Binding a MoaB/Mog Domain with a Helical Minibinder

A surface that mixes hydrocarbon with charge poses a double problem: a partner must cover the nonpolar groups while leaving the polar ones either hydrated or suitably paired. The site on this MoaB/Mog domain-containing protein was of that kind, with leucine, proline and isoleucine lying among acidic and basic side chains on a helix and its neighboring loops and strand. All structures and binding outcomes described here were computed, and none was measured.

Target sequence: MKYIVITVSDTSSFDAKKDLSGPEIIKFMGKENILLGKEIISDDVDKIISTFNKWLLVEDLDLILTTGGTGIGPRDVTPEATKKVIDYEIPGIPELMRVKNYLNTDYVSLSRAVAGVKSEKLIINLPGSIKAVQENLKIIYPLLKHAIELINGNTKH

Starting binder, 92 residues: SIEEERAEELEEFRELVEEQAAQLEEIRNGEEEMTAEELREDAEYVDDQFMELLDAMIDDGQAYLNEDFWETYDLLVEVAERADALIEELEQ

Predicted structure:
Amino acid sequence: MKYIVITVSDTSSFDAKKDLSGPEIIKFMGKENILLGKEIISDDVDKIISTFNKWLLVEDLDLILTTGGTGIGPRDVTPEATKKVIDYEIPGIPELMRVKNYLNTDYVSLSRAVAGVKSEKLIINLPGSIKAVQENLKIIYPLLKHAIELINGNTKH
Amino acid sequence: SIEEERAEELEEFRELVEEQAAQLEEIRNGEEEMTAEELREDAEYVDDQFMELLDAMIDDGQAYLNEDFWETYDLLVEVAERADALIEELEQ
Repeated sequence: MKYIVITVSDTSSFDAKKDLSGPEIIKFMGKENILLGKEIISDDVDKIISTFNKWLLVEDLDLILTTGGTGIGPRDVTPEATKKVIDYEIPGIPELMRVKNYLNTDYVSLSRAVAGVKSEKLIINLPGSIKAVQENLKIIYPLLKHAIELINGNTKH
Repeated sequence: SIEEERAEELEEFRELVEEQAAQLEEIRNGEEEMTAEELREDAEYVDDQFMELLDAMIDDGQAYLNEDFWETYDLLVEVAERADALIEELEQ
């Protein structure tokens, strides 16, 4: 899969471990996947939307993974930006992440992560911590190739 | 060669992380004193240096994101967790 990583980071509150969630995604995706780019942007709806729109122009991009901004805080706006960009949601992806993670913590109920499709590309919001990135990618990764095939196979022009 | 240059940069970064680890140990043992703000600034500097190295490796190709690179990253993550814990203690 050809993918990018967008880190949405609240620069007003530093947490060294949280700033490394983007690199953790790249580590997980490994050499079998092709990283086309990475972005680090502030918790700003317009900035997140403009970054999505920039990368949606890349024809051979399959997957956009975001990390951060998925909680219930006033600065958590990644889901809202994602919803404004996508054509439709895939509710089962964030539901699966919540269901599989209940064994670890009830705090997954506070996640507002979104997954959806725009321009034959899959967009998925991940939480902003290294541990959460590891756990959630392990859960959803087996689905991603098939999801991309379905998106491309039925919408090929 | 570019391969030698990248390996030297990775080793220099590893040394920076090891220096941070030693500093954190000195603070925990009472041998050095730093405020939570000062420690946060040092941790940000180390993270910024890593991100510059990561960007350089990506620009030259994913082949440079090799086992040695990810071992150095794993060390950074461990040290960052220790820094966060110490910052939290200092802010209590």

The binder faced the site with its second and third helices and the loop between them. Each trial introduced one or more mutations into the template, meaning the best design so far, and was judged against it.

1. Q62K/D84V altered the binder's loop and third helix. Gln62 had hydrogen-bonded to the backbone of target Asn33 and Leu35 and rested against Ile34 and Leu35. Binder Asp84 had touched target Ala16 and bonded to the Lys17 backbone, near the like charge of Asp15. The pair was predicted to weaken binding greatly. No reliable bound arrangement emerged, and neither mutation could be singled out as the cause.

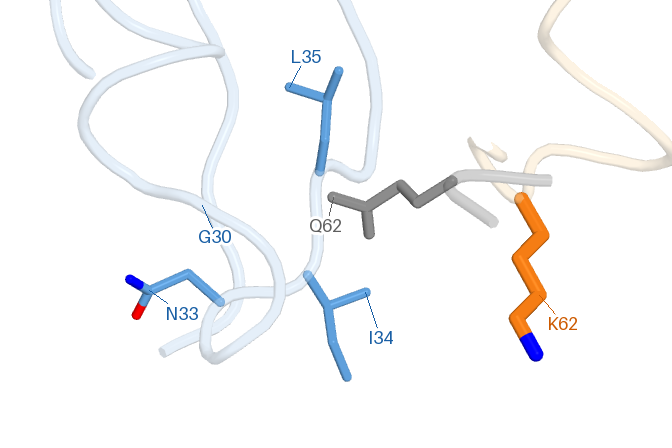
Q62K overlaid on the template's pose near target Asn33, Ile34 and Leu35, with the old side chain gray, the new one orange and target residues blue. Dashes in these pictures mark polar contacts in a single prediction; a bond that most other predictions lack is treated as absent in the text.

2. R40N shortened a second-helix arginine that had lain against target Phe14. The computed binding call was no change, and the template was kept. Asn40 only grazed the ring, which suggested that the arginine's contact had contributed little.

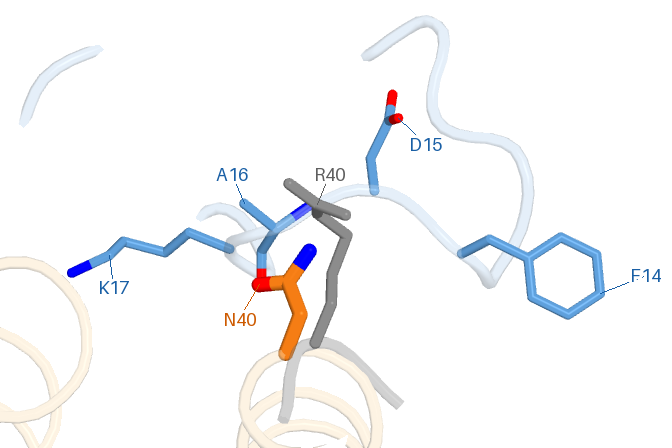
R40N beside target Phe14, Asp15, Ala16 and Lys17.

3. D84H replaced the binder aspartate that sat near target Asp15 and contacted Ala16 and the Lys17 backbone. The variant was modelled as on par with the template and was not adopted. His84 leaned on target Phe14 and Asp15. Relief of charge repulsion may have been offset by loss of the backbone hydrogen bond.

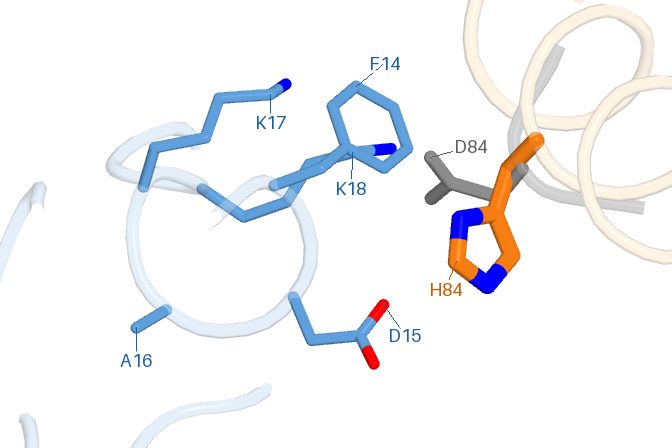
D84H with target residues Phe14 through Lys18.

4. L54M exchanged a second-helix leucine, in contact with target Pro23 and Lys38, for an unbranched side chain. It was predicted to leave binding as it was, so leucine stayed. Met54 kept target Pro23 and reached Ile26 in place of Lys38, apparently an even trade of nonpolar contact.

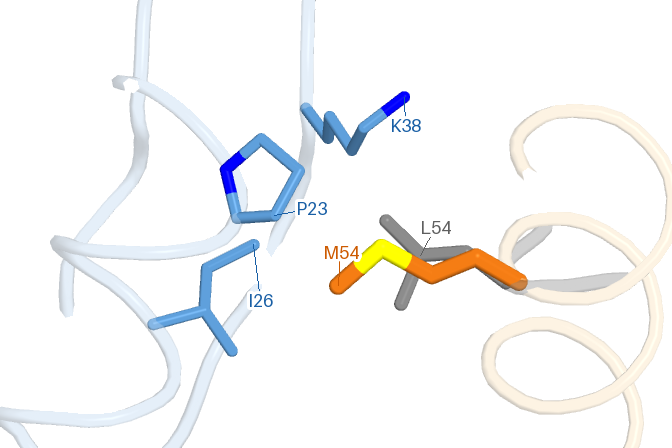
L54M among target Pro23, Ile26 and Lys38.

5. R40K put a different cation in place of the binder arginine on target Phe14. The predicted call was a gain, and the variant became the template. Lys40 still met Phe14, while binder Met51 gained contact with target Asp19 and Ile40, and binder Asp84 with target Asp15. The helices may have settled more closely, although the contact at position 40 did not itself explain the gain.

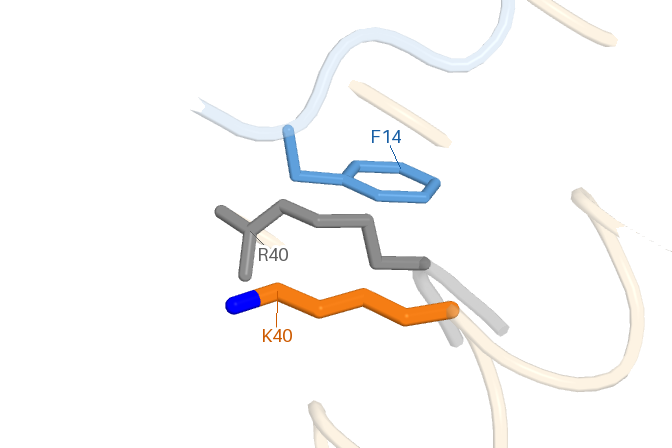
R40K next to target Phe14.

6. K40W/F50Y placed an indole where binder Lys40 had touched target Phe14, and added a hydroxyl to binder Phe50, which had covered target Leu20 and Pro23. The prediction was a far poorer binder than the template. The variant could not be placed with confidence. A hydroxyl buried against hydrocarbon or an oversized tryptophan could each have been responsible.

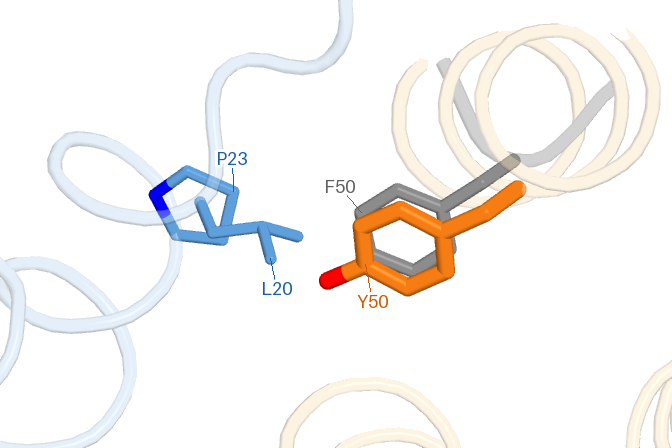
F50Y with target Leu20 and Pro23.

7. D74S removed the third-helix carboxylate that had formed a salt bridge with target Lys27. It was predicted to weaken binding severely, and no dependable complex was found. Short, neutral serine cannot supply an ion pair, so the bridge probably helped to fix this helix on the target.

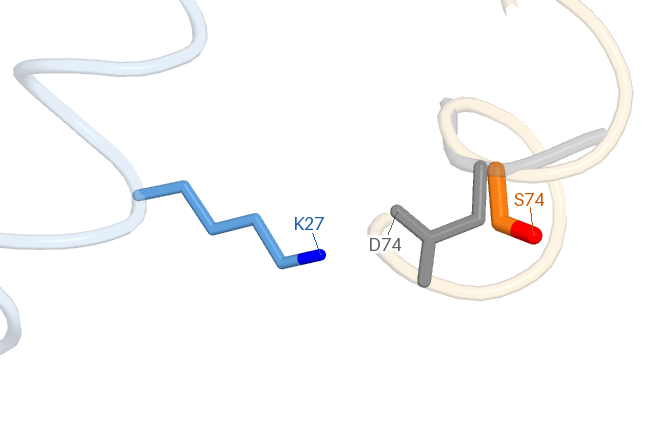
D74S overlaid on the template's pose beside target Lys27.

8. Y73E replaced a third-helix tyrosine that had nestled among target Leu20, Pro23, Glu24 and Lys27, hydrogen-bonding to Glu24 and the Leu20 backbone. The computed call was a large loss. The binder's placement became uncertain, plausibly because glutamate both removed the aromatic surface and brought a negative charge toward target Glu24.

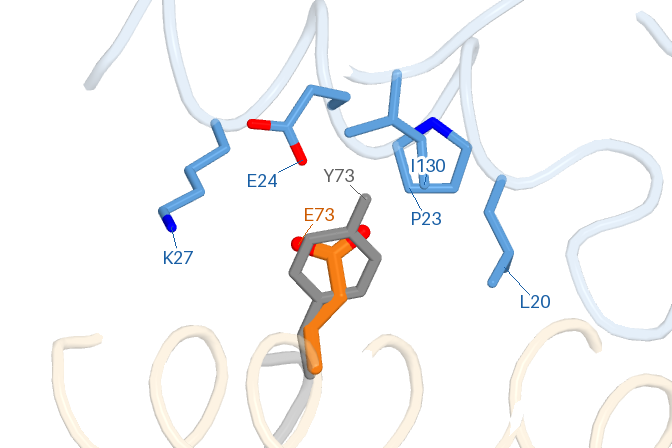
Y73E overlaid on the template's pose among target Leu20, Pro23, Glu24 and Lys27.

9. Y73F took from the same tyrosine only its hydroxyl, the group suited to bonding with target Glu24 and the Leu20 backbone. The variant was expected to bind far more poorly than the template. Phe73 retained the ring's neighbors but lost the hydrogen bonds, and binder Lys40, Ala43 and Glu44 all parted from target Phe14. The hydroxyl thus appeared to help orient the whole binder.

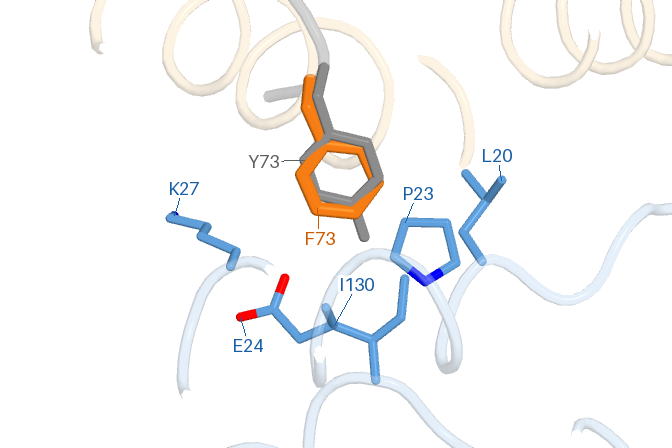
Y73F amid target Leu20, Pro23, Glu24 and Lys27.

10. F50K substituted lysine for the second-helix ring lying over target Leu20 and Pro23. It was predicted to weaken binding sharply, and gave no trustworthy bound structure. Those target side chains offer nothing to compensate an ammonium group for lost water, which probably made lysine a poor substitute for phenylalanine.

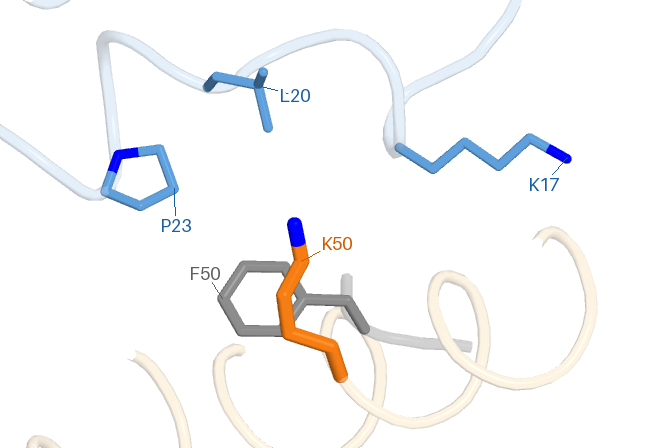
F50K near target Lys17, Leu20 and Pro23.

11. L54I converted the binder leucine touching target Pro23 and Lys38 into its isomer. The modelled call was a heavy loss. Ile54 held only Pro23, binder Lys40 and Ala43 left target Phe14, and binder Asp47 drew away from target Asp19. Since methionine had been tolerated, the likely fault was shape: isoleucine branches next to the backbone and may have shifted the helix.

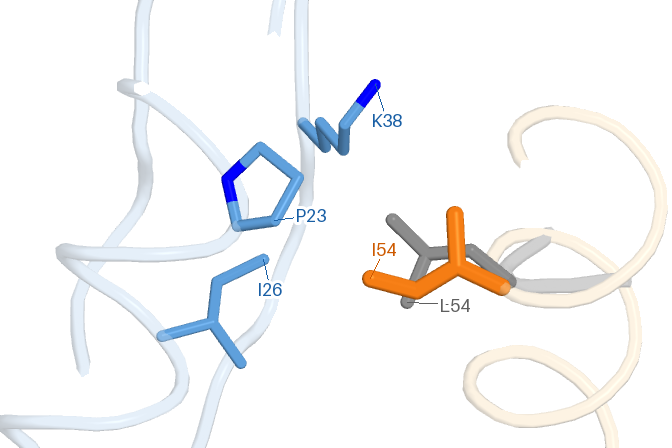
L54I with target Pro23, Ile26 and Lys38.

12. E81Q neutralized a third-helix glutamate that had rested against target Lys17. Predicted binding was on par with the template, which was retained. Gln81 made the same contact, implying that the charge mattered little in this background.

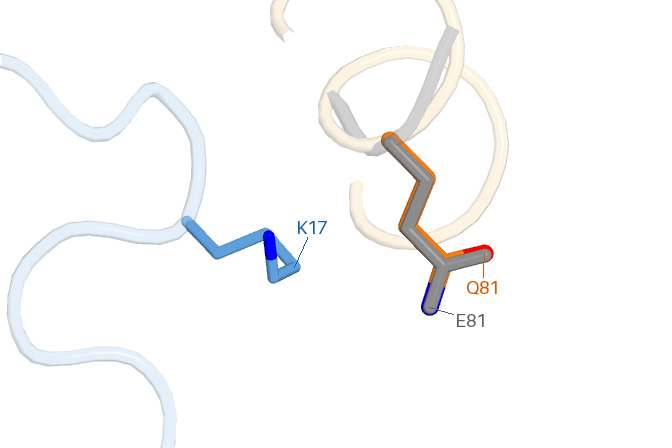
E81Q beside target Lys17.

13. K40E/D55V reversed the charge of the binder residue on target Phe14 and replaced the second-helix aspartate that had paired with target Lys38. Together they were predicted to weaken binding greatly. No convincing complex remained. Loss of the salt bridge was a plausible cause, but its effect could not be separated from that of the charge reversal.

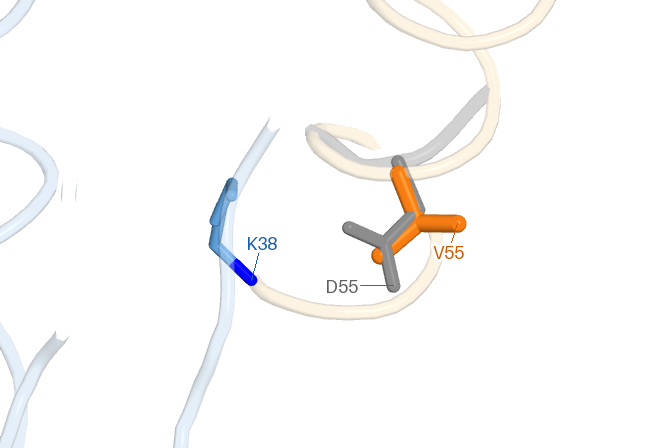
D55V overlaid on the template's pose next to target Lys38.

14. K40I/Q62S changed the binder lysine on target Phe14 and the loop glutamine bonded to the backbone of target Asn33 and Leu35. The computed call was no change, and neither mutation was carried forward. Ile40 still touched Phe14, Ser62 had no lasting partner, and binder Tyr73 gained a hydrogen bond to the backbone of target Glu24. The glutamine's contacts seemed dispensable, unless the other changes had compensated for them.

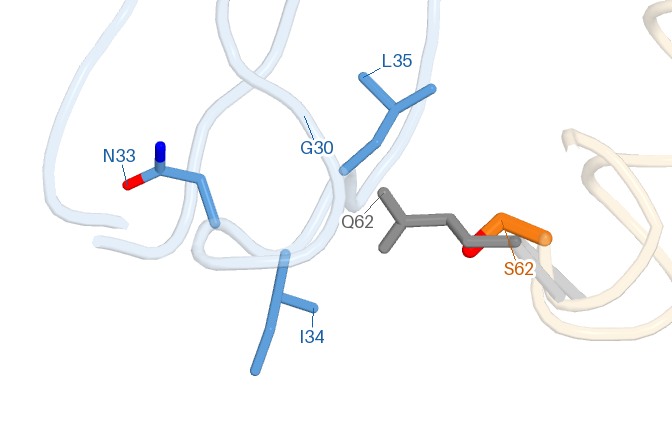
Q62S near target Gly30, Asn33, Ile34 and Leu35.

15. E44P/E81S replaced binder glutamates that had touched target Phe14 and Lys17, respectively. The result was modelled as a far poorer binder than the template. Pro44 merely brushed target Ala16, and Ser81 made no steady contact. Binder Ala43 lost target Phe14, and binder Asp47 and Met51 withdrew from target Asp19, although binder Tyr73 gained a bond to the target's Glu24 backbone. Proline, which lacks an amide hydrogen, may have distorted the second helix, but serine could also have contributed.

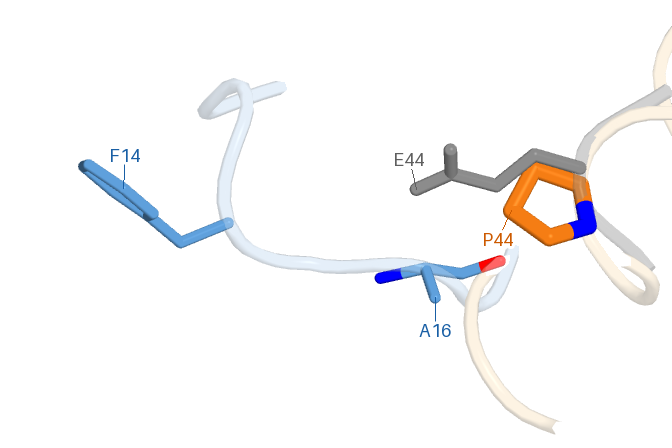
E44P with target Phe14 and Ala16.

16. L65A/A80E trimmed a loop leucine that had only skimmed target Ile26 and Lys31, and enlarged a third-helix alanine set against target Ala16 and Lys17. The pair was predicted to weaken binding severely, leaving the bound geometry unresolved. Glutamate may have crowded a close approach, or the leucine may have supported the binder's own fold.

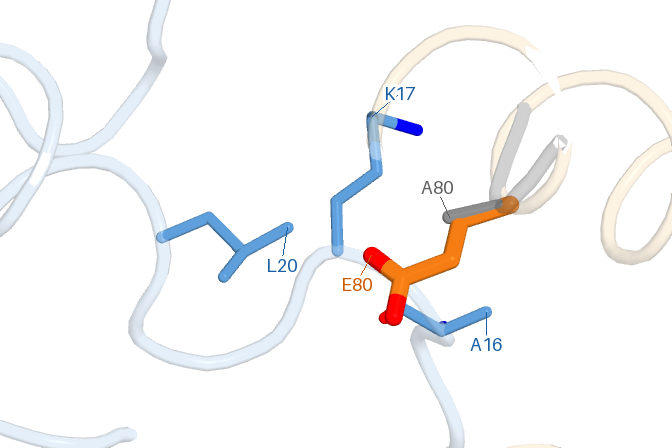
A80E overlaid on the template's pose near target Ala16, Lys17 and Leu20.

17. M51Q/D84N introduced an amide into each contacting helix. Binder Met51 had touched target Asp19, Pro23 and Ile40. Binder Asp84 had lain against target Ala16 and the like-charged Asp15, bonding to the Ala16 backbone and pairing with Lys17. The predicted call was a gain, and both mutations were kept. Gln51 hydrogen-bonded to target Lys38 and the Asp19 backbone while still touching Ile40. Asn84 kept the bond to target Ala16 and added one to Asp15. Binder Glu81 took over the salt bridge to target Lys17, and binder Tyr73 gained a bond to the target's Glu24 backbone. Better polar pairing and less repulsion probably helped, although neither mutation was tested alone.

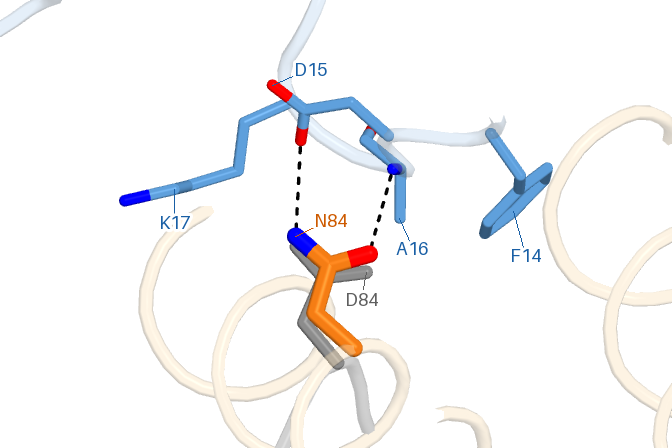
D84N among target Phe14, Asp15, Ala16 and Lys17.

The best design carried R40K/M51Q/D84N. It had a confidently modelled interface and was predicted to bind better than the starting design.

Final sequence: SIEEERAEELEEFRELVEEQAAQLEEIRNGEEEMTAEELKEDAEYVDDQFQELLDAMIDDGQAYLNEDFWETYDLLVEVAERANALIEELEQ

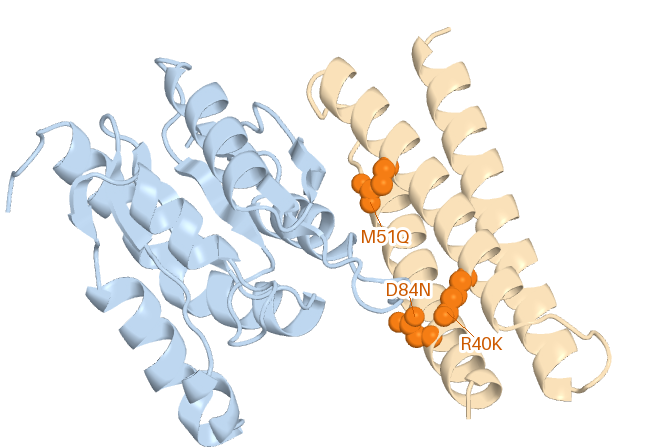
The whole final complex, with the target pale blue, the binder pale orange and the side chains changed by R40K/M51Q/D84N as orange spheres.

The predictions favored a closely fitted nonpolar center over target Leu20, Pro23 and Ile26, supplied by binder Phe50, Leu54, Tyr73 and the unvaried Trp70. Position 73 needed the hydroxyl as well as the ring, position 50 did best with phenylalanine, and position 54 accepted leucine or methionine. Beside this center they favored carboxylates facing the target's lysines: binder Asp74 for Lys27 and, less certainly, binder Asp55 for Lys38.

Toward the target's acidic loop, the preferred combination was neutral amides at binder positions 51 and 84, able both to donate and to accept hydrogen bonds. Lysine was favored over arginine at position 40, opposite target Phe14, although positions 40, 62 and 81 each allowed some substitution. The changes to avoid in the binder were lysine at 50, isoleucine's branching at 54, loss of the hydroxyl at 73 and loss of the acid at 74. Proline at 44, tyrosine at 50 and glutamate at 80 were also suspect, but each was seen only alongside another mutation.